# A minibinder against an HTH merR-type domain-containing protein

The target is a bacterial HTH merR-type domain-containing protein.

Target sequence: MYTMKEVCDLCDMTYDILKFYCNKGLIPNVKRDKNNYRVFSKHDVDWINSLSCLKQCGMSIIEMQQYLEYCLKGQDTINERKIMLAKKKQELLAKLKTVENSIEYIDNKQKFYNDVLNGTIRYESNLIAESKE

Starting binder sequence: GSRTVDEGFDLADRLGLRDARDMMEAIVSDPDGPSDRSVAQAMDLLEPAEQEVARLIIEAYRREN

All interfaces described here are computer models, and each effect on binding is predicted from them rather than measured.

## The contact faces of helices 2 and 3

Round 1 makes S38D and L45E in binder helix 3, and the predicted effect is negative. Binder Ser38 originally hydrogen-bonds to target Thr14 and Asp16, while Leu45 rests against target Ile17, Tyr21 and Lys55. The variant cannot be placed reliably. One new carboxylate would face an acid and the other a largely nonpolar patch, so either could be responsible.

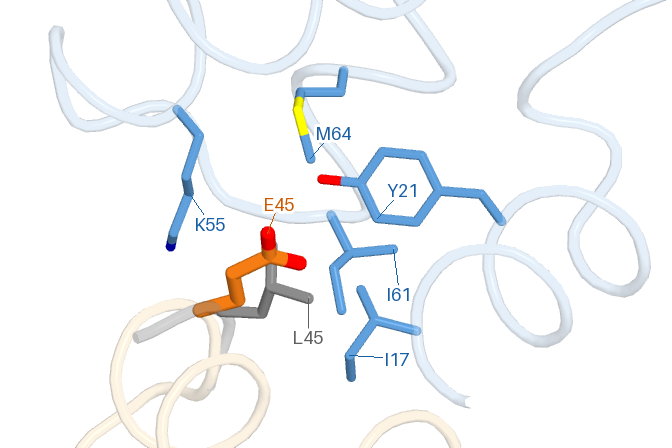
L45E overlaid on the earlier pose near target Ile17, Tyr21 and Lys55, with the old side chain gray, the new one orange and target residues blue. Throughout, dashed lines are the polar contacts of just the one model drawn; a bond that most other predictions lack is treated as absent in the text.

In round 2, A26T in helix 2 has a strongly positive predicted effect. The alanine only grazes target Asp16, whereas threonine lies against both Asp16 and Lys19. The branched side chain probably fills vacant space, outweighing the loss of binder Ser38's hydrogen bond to target Asp16. The change is kept.

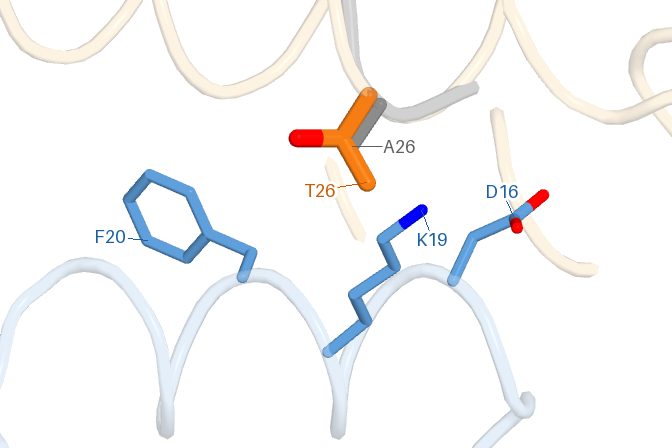
A26T beside target Asp16, Lys19 and Phe20.

Round 3 combines D22L and Q41A, with a strongly negative predicted effect. In helix 2, Asp22 contacts target Phe20 and forms a salt bridge with Lys24. In helix 3, Gln41 hydrogen-bonds to the target backbone at Asp12 and Thr14 and touches Met13 and Ile17. The nonpolar replacements cannot make these polar bonds, but the variant has no dependable pose and the cost cannot be divided between them.

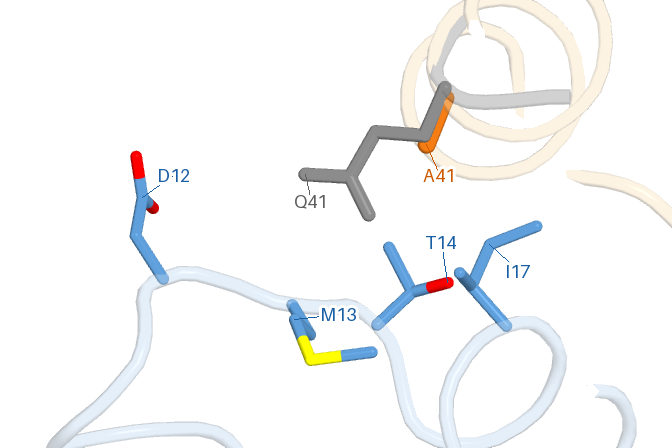
Q41A overlaid on the earlier pose, with target Asp12, Met13, Thr14 and Ile17.

For M23L in round 4, the predicted effect is positive. Methionine at this helix 2 position touches target Ile17 and Phe20, and leucine retains only Phe20. The contacts do not explain the gain, although a less flexible side chain may cost less to hold against the ring. Leu23 joins Thr26 in the best design so far.

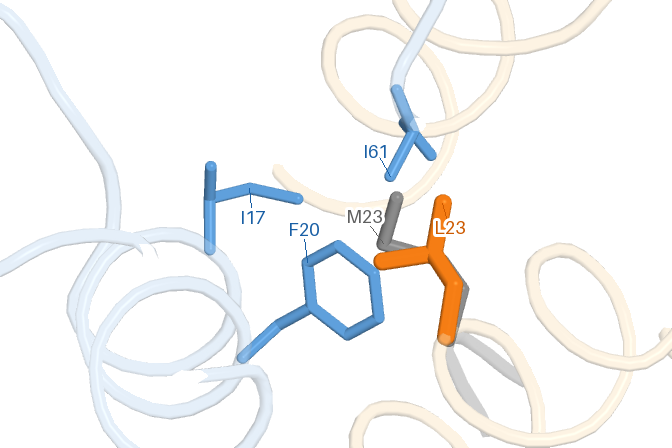
M23L with target Ile17, Phe20 and Ile61.

Round 5 introduces A42V in helix 3, and its predicted effect is strongly negative. Binder Ala42 sits just within reach of target Ile17, and with valine the model finds no convincing arrangement. There may be room for little more than a methyl group, and valine also suits a helix less well.

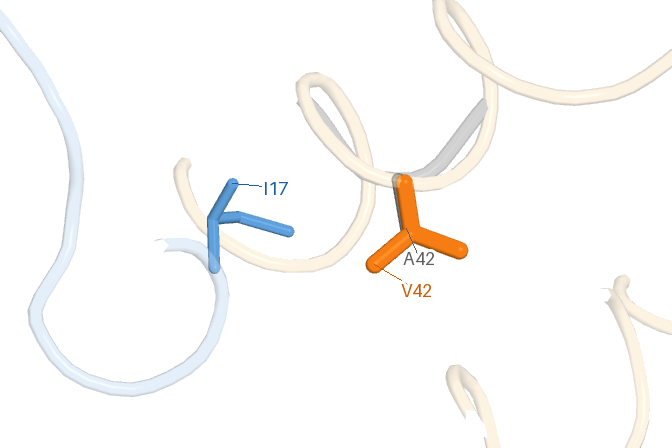
A42V overlaid on the earlier pose beside target Ile17.

## Around target Asp16

Round 6 alters the binder's loops with D30N and L46M. Together they have a negative predicted effect. Binder Asn30 replaces a like-charge encounter with target Asp16 by a hydrogen bond, and binder Ser38 also bonds to that acid. However, Met46 lacks leucine's faint contact with target Ile61, and binder Gln41 loses its hold on target Met13. The new bonds look favorable, so suspicion falls on L46M, though it is not tested alone.

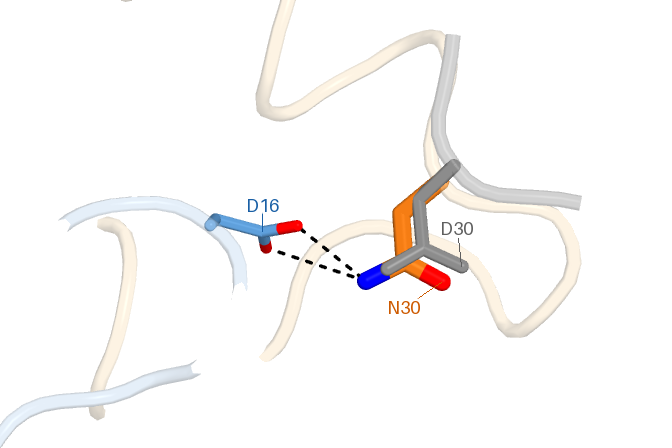
D30N next to target Asp16.

R18E and T26I, both in helix 2, give round 7 a positive predicted effect. Binder residue 18 merely brushes target Lys24 before and after. Ile26 keeps threonine's contacts with target Asp16 and Lys19 and adds Phe20. Elsewhere, binder Asp22 settles against target Lys24, while binder Leu45 leaves target Ile61. Extra nonpolar packing may help, as may a more suitable charge near the lysine. Both changes carry forward.

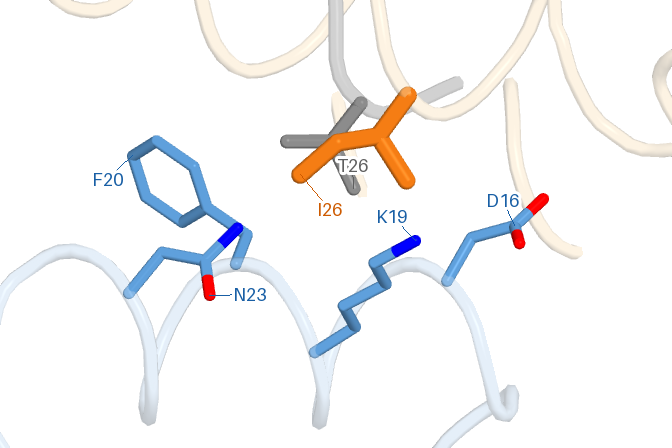
T26I among target Asp16, Lys19, Phe20 and Asn23.

## Helix 3 and the nonpolar patch

Round 8 tries A42I, for which the predicted effect is strongly negative. Despite its size, isoleucine still hardly reaches target Ile17. Contacts shift around it: binder Ser38 trades its hydrogen bond from target Thr14 to Asp16, and binder Asp22 and Asp30 lose packing. Taken with valine, this suggests that branched bulk here disturbs how the helix sits.

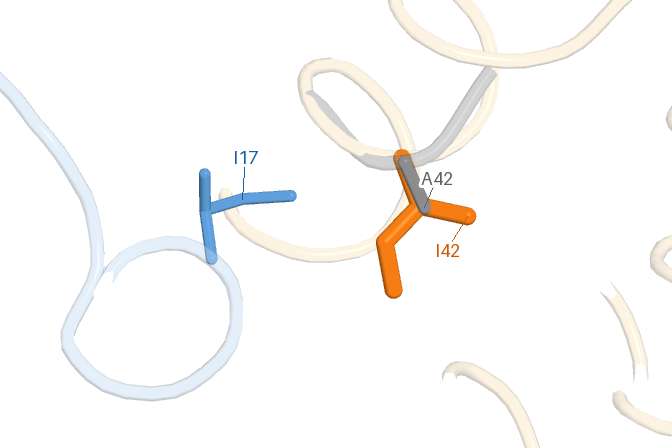
A42I beside target Ile17.

With L45Y, round 9 yields a large negative predicted effect. Leucine nestles among target Ile17, Phe20, Tyr21 and Lys55. Tyrosine gives up Phe20, reaches target Ile61 and hydrogen-bonds to Tyr21, while binder Gln41 parts from target Met13. The long, rigid side chain apparently fits the patch less well, despite new hydrogen bonds here and elsewhere.

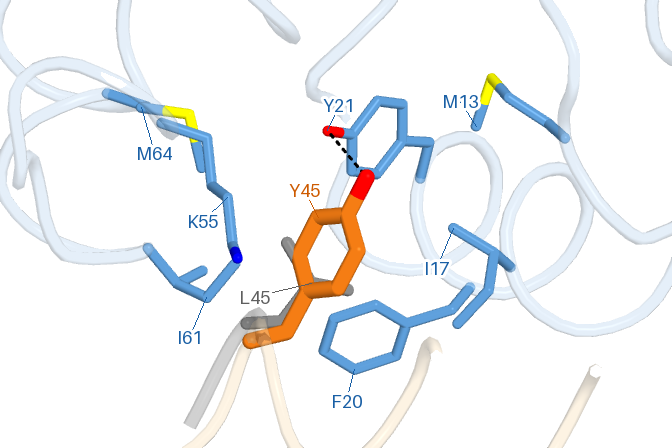
L45Y amid target Ile17, Phe20, Tyr21, Lys55 and Ile61.

## The edge near target Asp12

Round 10 pairs D30N with R37V, and the predicted effect is about neutral. In helix 3, valine preserves arginine's contact with target Thr14 but forfeits its salt bridge to Asp12. Binder Asn30 again hydrogen-bonds to target Asp16. The changes may offset each other, or both may matter little. Neither is kept.

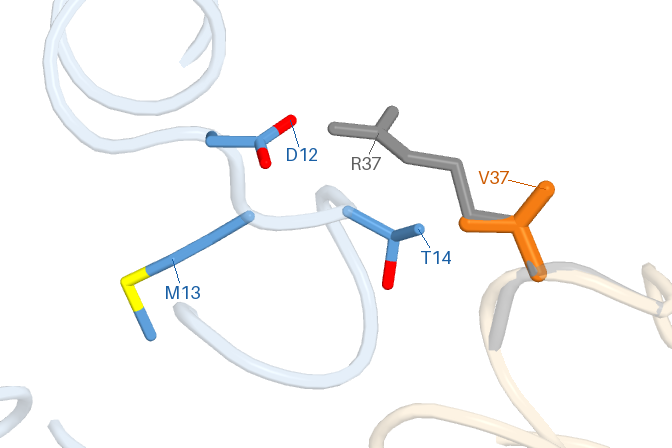
R37V with target Asp12, Met13 and Thr14.

R37Y alone, in round 11, has a negative predicted effect. Tyrosine stays against target Thr14 and offers Asp12 a hydrogen bond in place of the salt bridge. Lost charge pairing is a plausible cause, provided that D30N compensates for the same loss in round 10.

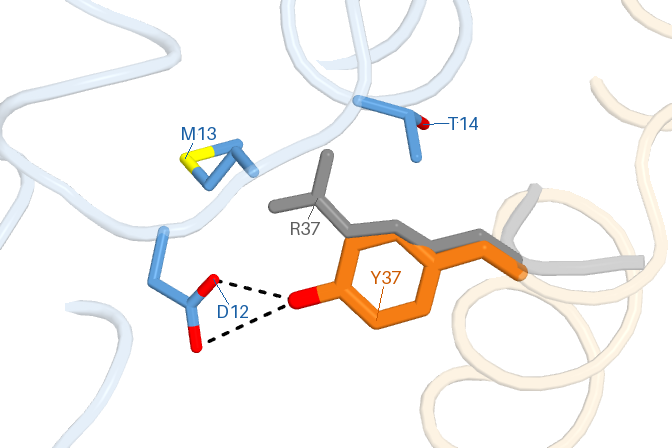
R37Y near target Asp12, Met13 and Thr14.

## Between target Asp16 and Asn23

Round 12 makes I26Y, and the predicted effect is negative. The ring retains target Lys19 and Phe20 but leaves Asp16 for Asn23, to which it hydrogen-bonds. Binder Asp19 gains contact with target Phe20, while binder Asp22 loses packing against target Lys24. The new bond seems a poor exchange for isoleucine's compact fit.

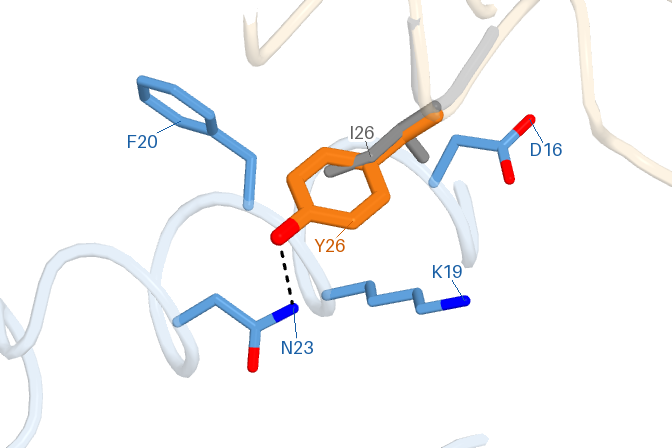
I26Y with target Asp16, Lys19, Phe20 and Asn23.

I26H follows in round 13, with a strongly negative predicted effect. Histidine likewise touches target Lys19 and Phe20, bonds to Asn23 and abandons Asp16. Flat rings appear ill suited to this site, though the contacts do not show why histidine costs so much.

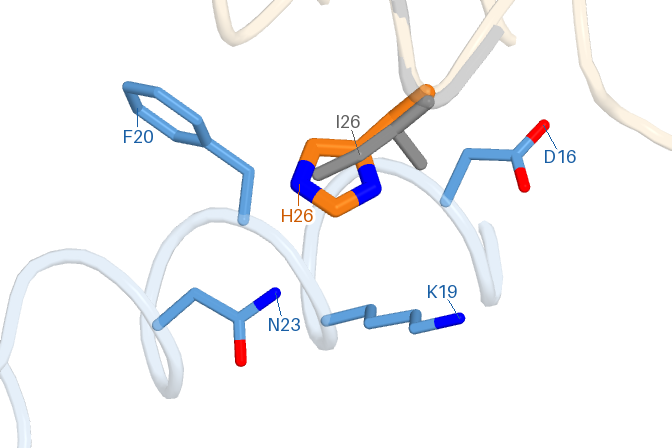
I26H among target Asp16, Lys19, Phe20 and Asn23.

For I26V with D30N in round 14, the predicted effect is essentially neutral. Valine preserves the contacts with target Asp16, Lys19 and Phe20, and binder Asn30 and Ser38 hydrogen-bond to target Asp16. This fits a preference for branching close to the backbone at position 26, although D30N could mask a cost. The best design so far retains Ile26 and Asp30.

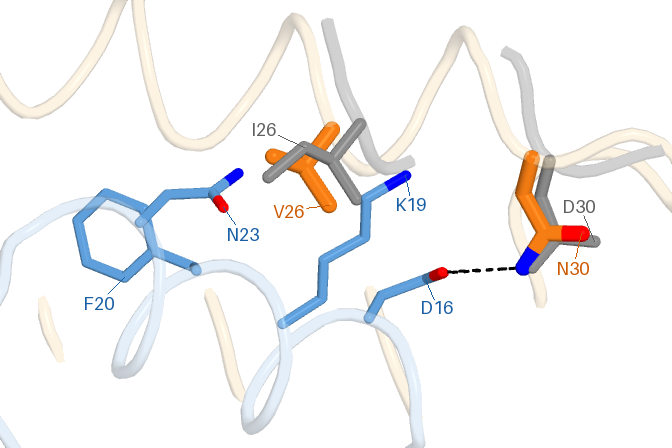
I26V and D30N, with target Asp16, Lys19, Phe20 and Asn23.

## The target's Asp12–Thr14 loop and adjoining helix

Round 15 brings Q41R and E47L, whose joint predicted effect is strongly negative. Binder Gln41 normally bonds to the target backbone, and Glu47, in a binder loop, leans on target Ser60. No reliable complex emerges for the variant. Arginine may be too long for glutamine's place, but E47L could also contribute.

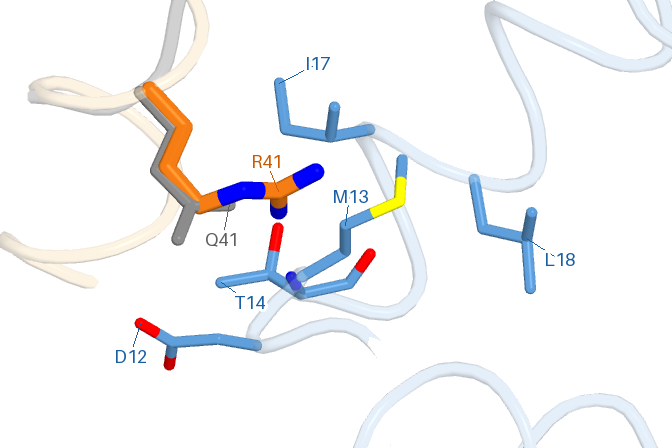
Q41R overlaid on the earlier pose, with target Asp12, Met13, Thr14 and Ile17.

In round 16, Q41H by itself has a large negative predicted effect. Histidine still lies against target Met13 and Ile17 but loses the backbone hydrogen bonds to Asp12 and Thr14. A new bond from binder Arg37 to the backbone of target Asp12 does not compensate. Glutamine's value probably lies in the reach and geometry of its amide.

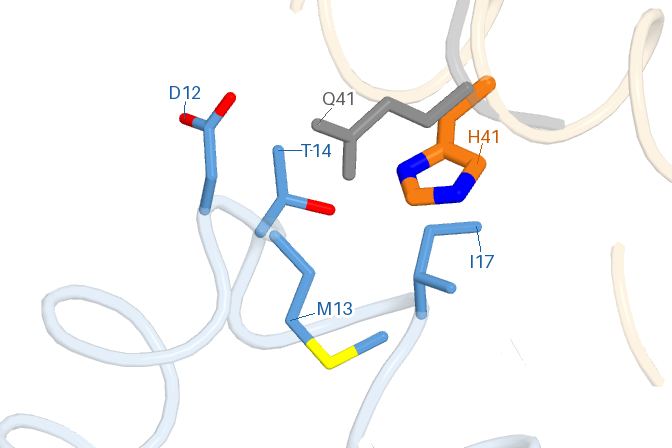
Q41H beside target Asp12, Met13, Thr14 and Ile17.

Round 17 combines I26H and R37Q, and the predicted effect is strongly negative. Binder His26 touches target Lys19 and bonds to Asn23, but loses Asp16 and Phe20. Binder Gln37 keeps target Thr14 without the salt bridge to Asp12. Since I26H alone is very costly, the share due to R37Q is unclear.

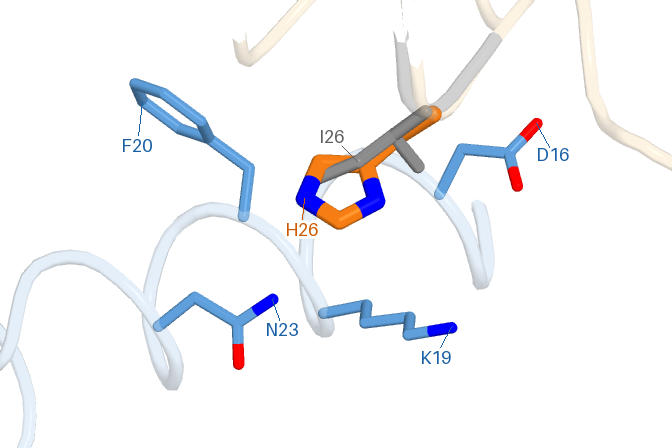
I26H near target Asp16, Lys19, Phe20 and Asn23.

## The interface as a whole

The best design of the series differs from the start by R18E, M23L and A26I. Its complex is modelled with confidence, and the overall predicted effect is strongly positive.

Final binder sequence: GSRTVDEGFDLADRLGLEDARDLMEIIVSDPDGPSDRSVAQAMDLLEPAEQEVARLIIEAYRREN

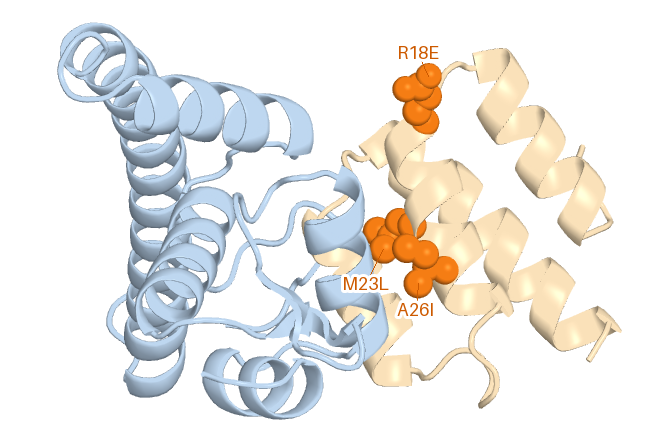
The whole complex, with the target pale blue, the binder pale orange and the side chains that differ from the start as orange spheres.

On binder helix 2, the predictions favor leucine at 23 against target Phe20 and a compact, branched residue such as isoleucine at 26, spanning target Asp16, Lys19 and Phe20. Binder Asp19 and Asp22 pair with target Lys24, though neither is tested alone.

On helix 3, they favor glutamine at 41 to bond with the target's loop backbone, a small alanine at 42 and leucine at 45 for the nonpolar patch. Binder Arg37 and Ser38 supply polar contacts to target Asp12 and Thr14, with weaker evidence that they are required.

The predictions disfavor tyrosine or histidine at 26, tyrosine at 37 or 45, histidine at 41 and branched bulk at 42. Against this target, a ring that gains a hydrogen bond at the expense of close aliphatic packing repeatedly weakens predicted binding.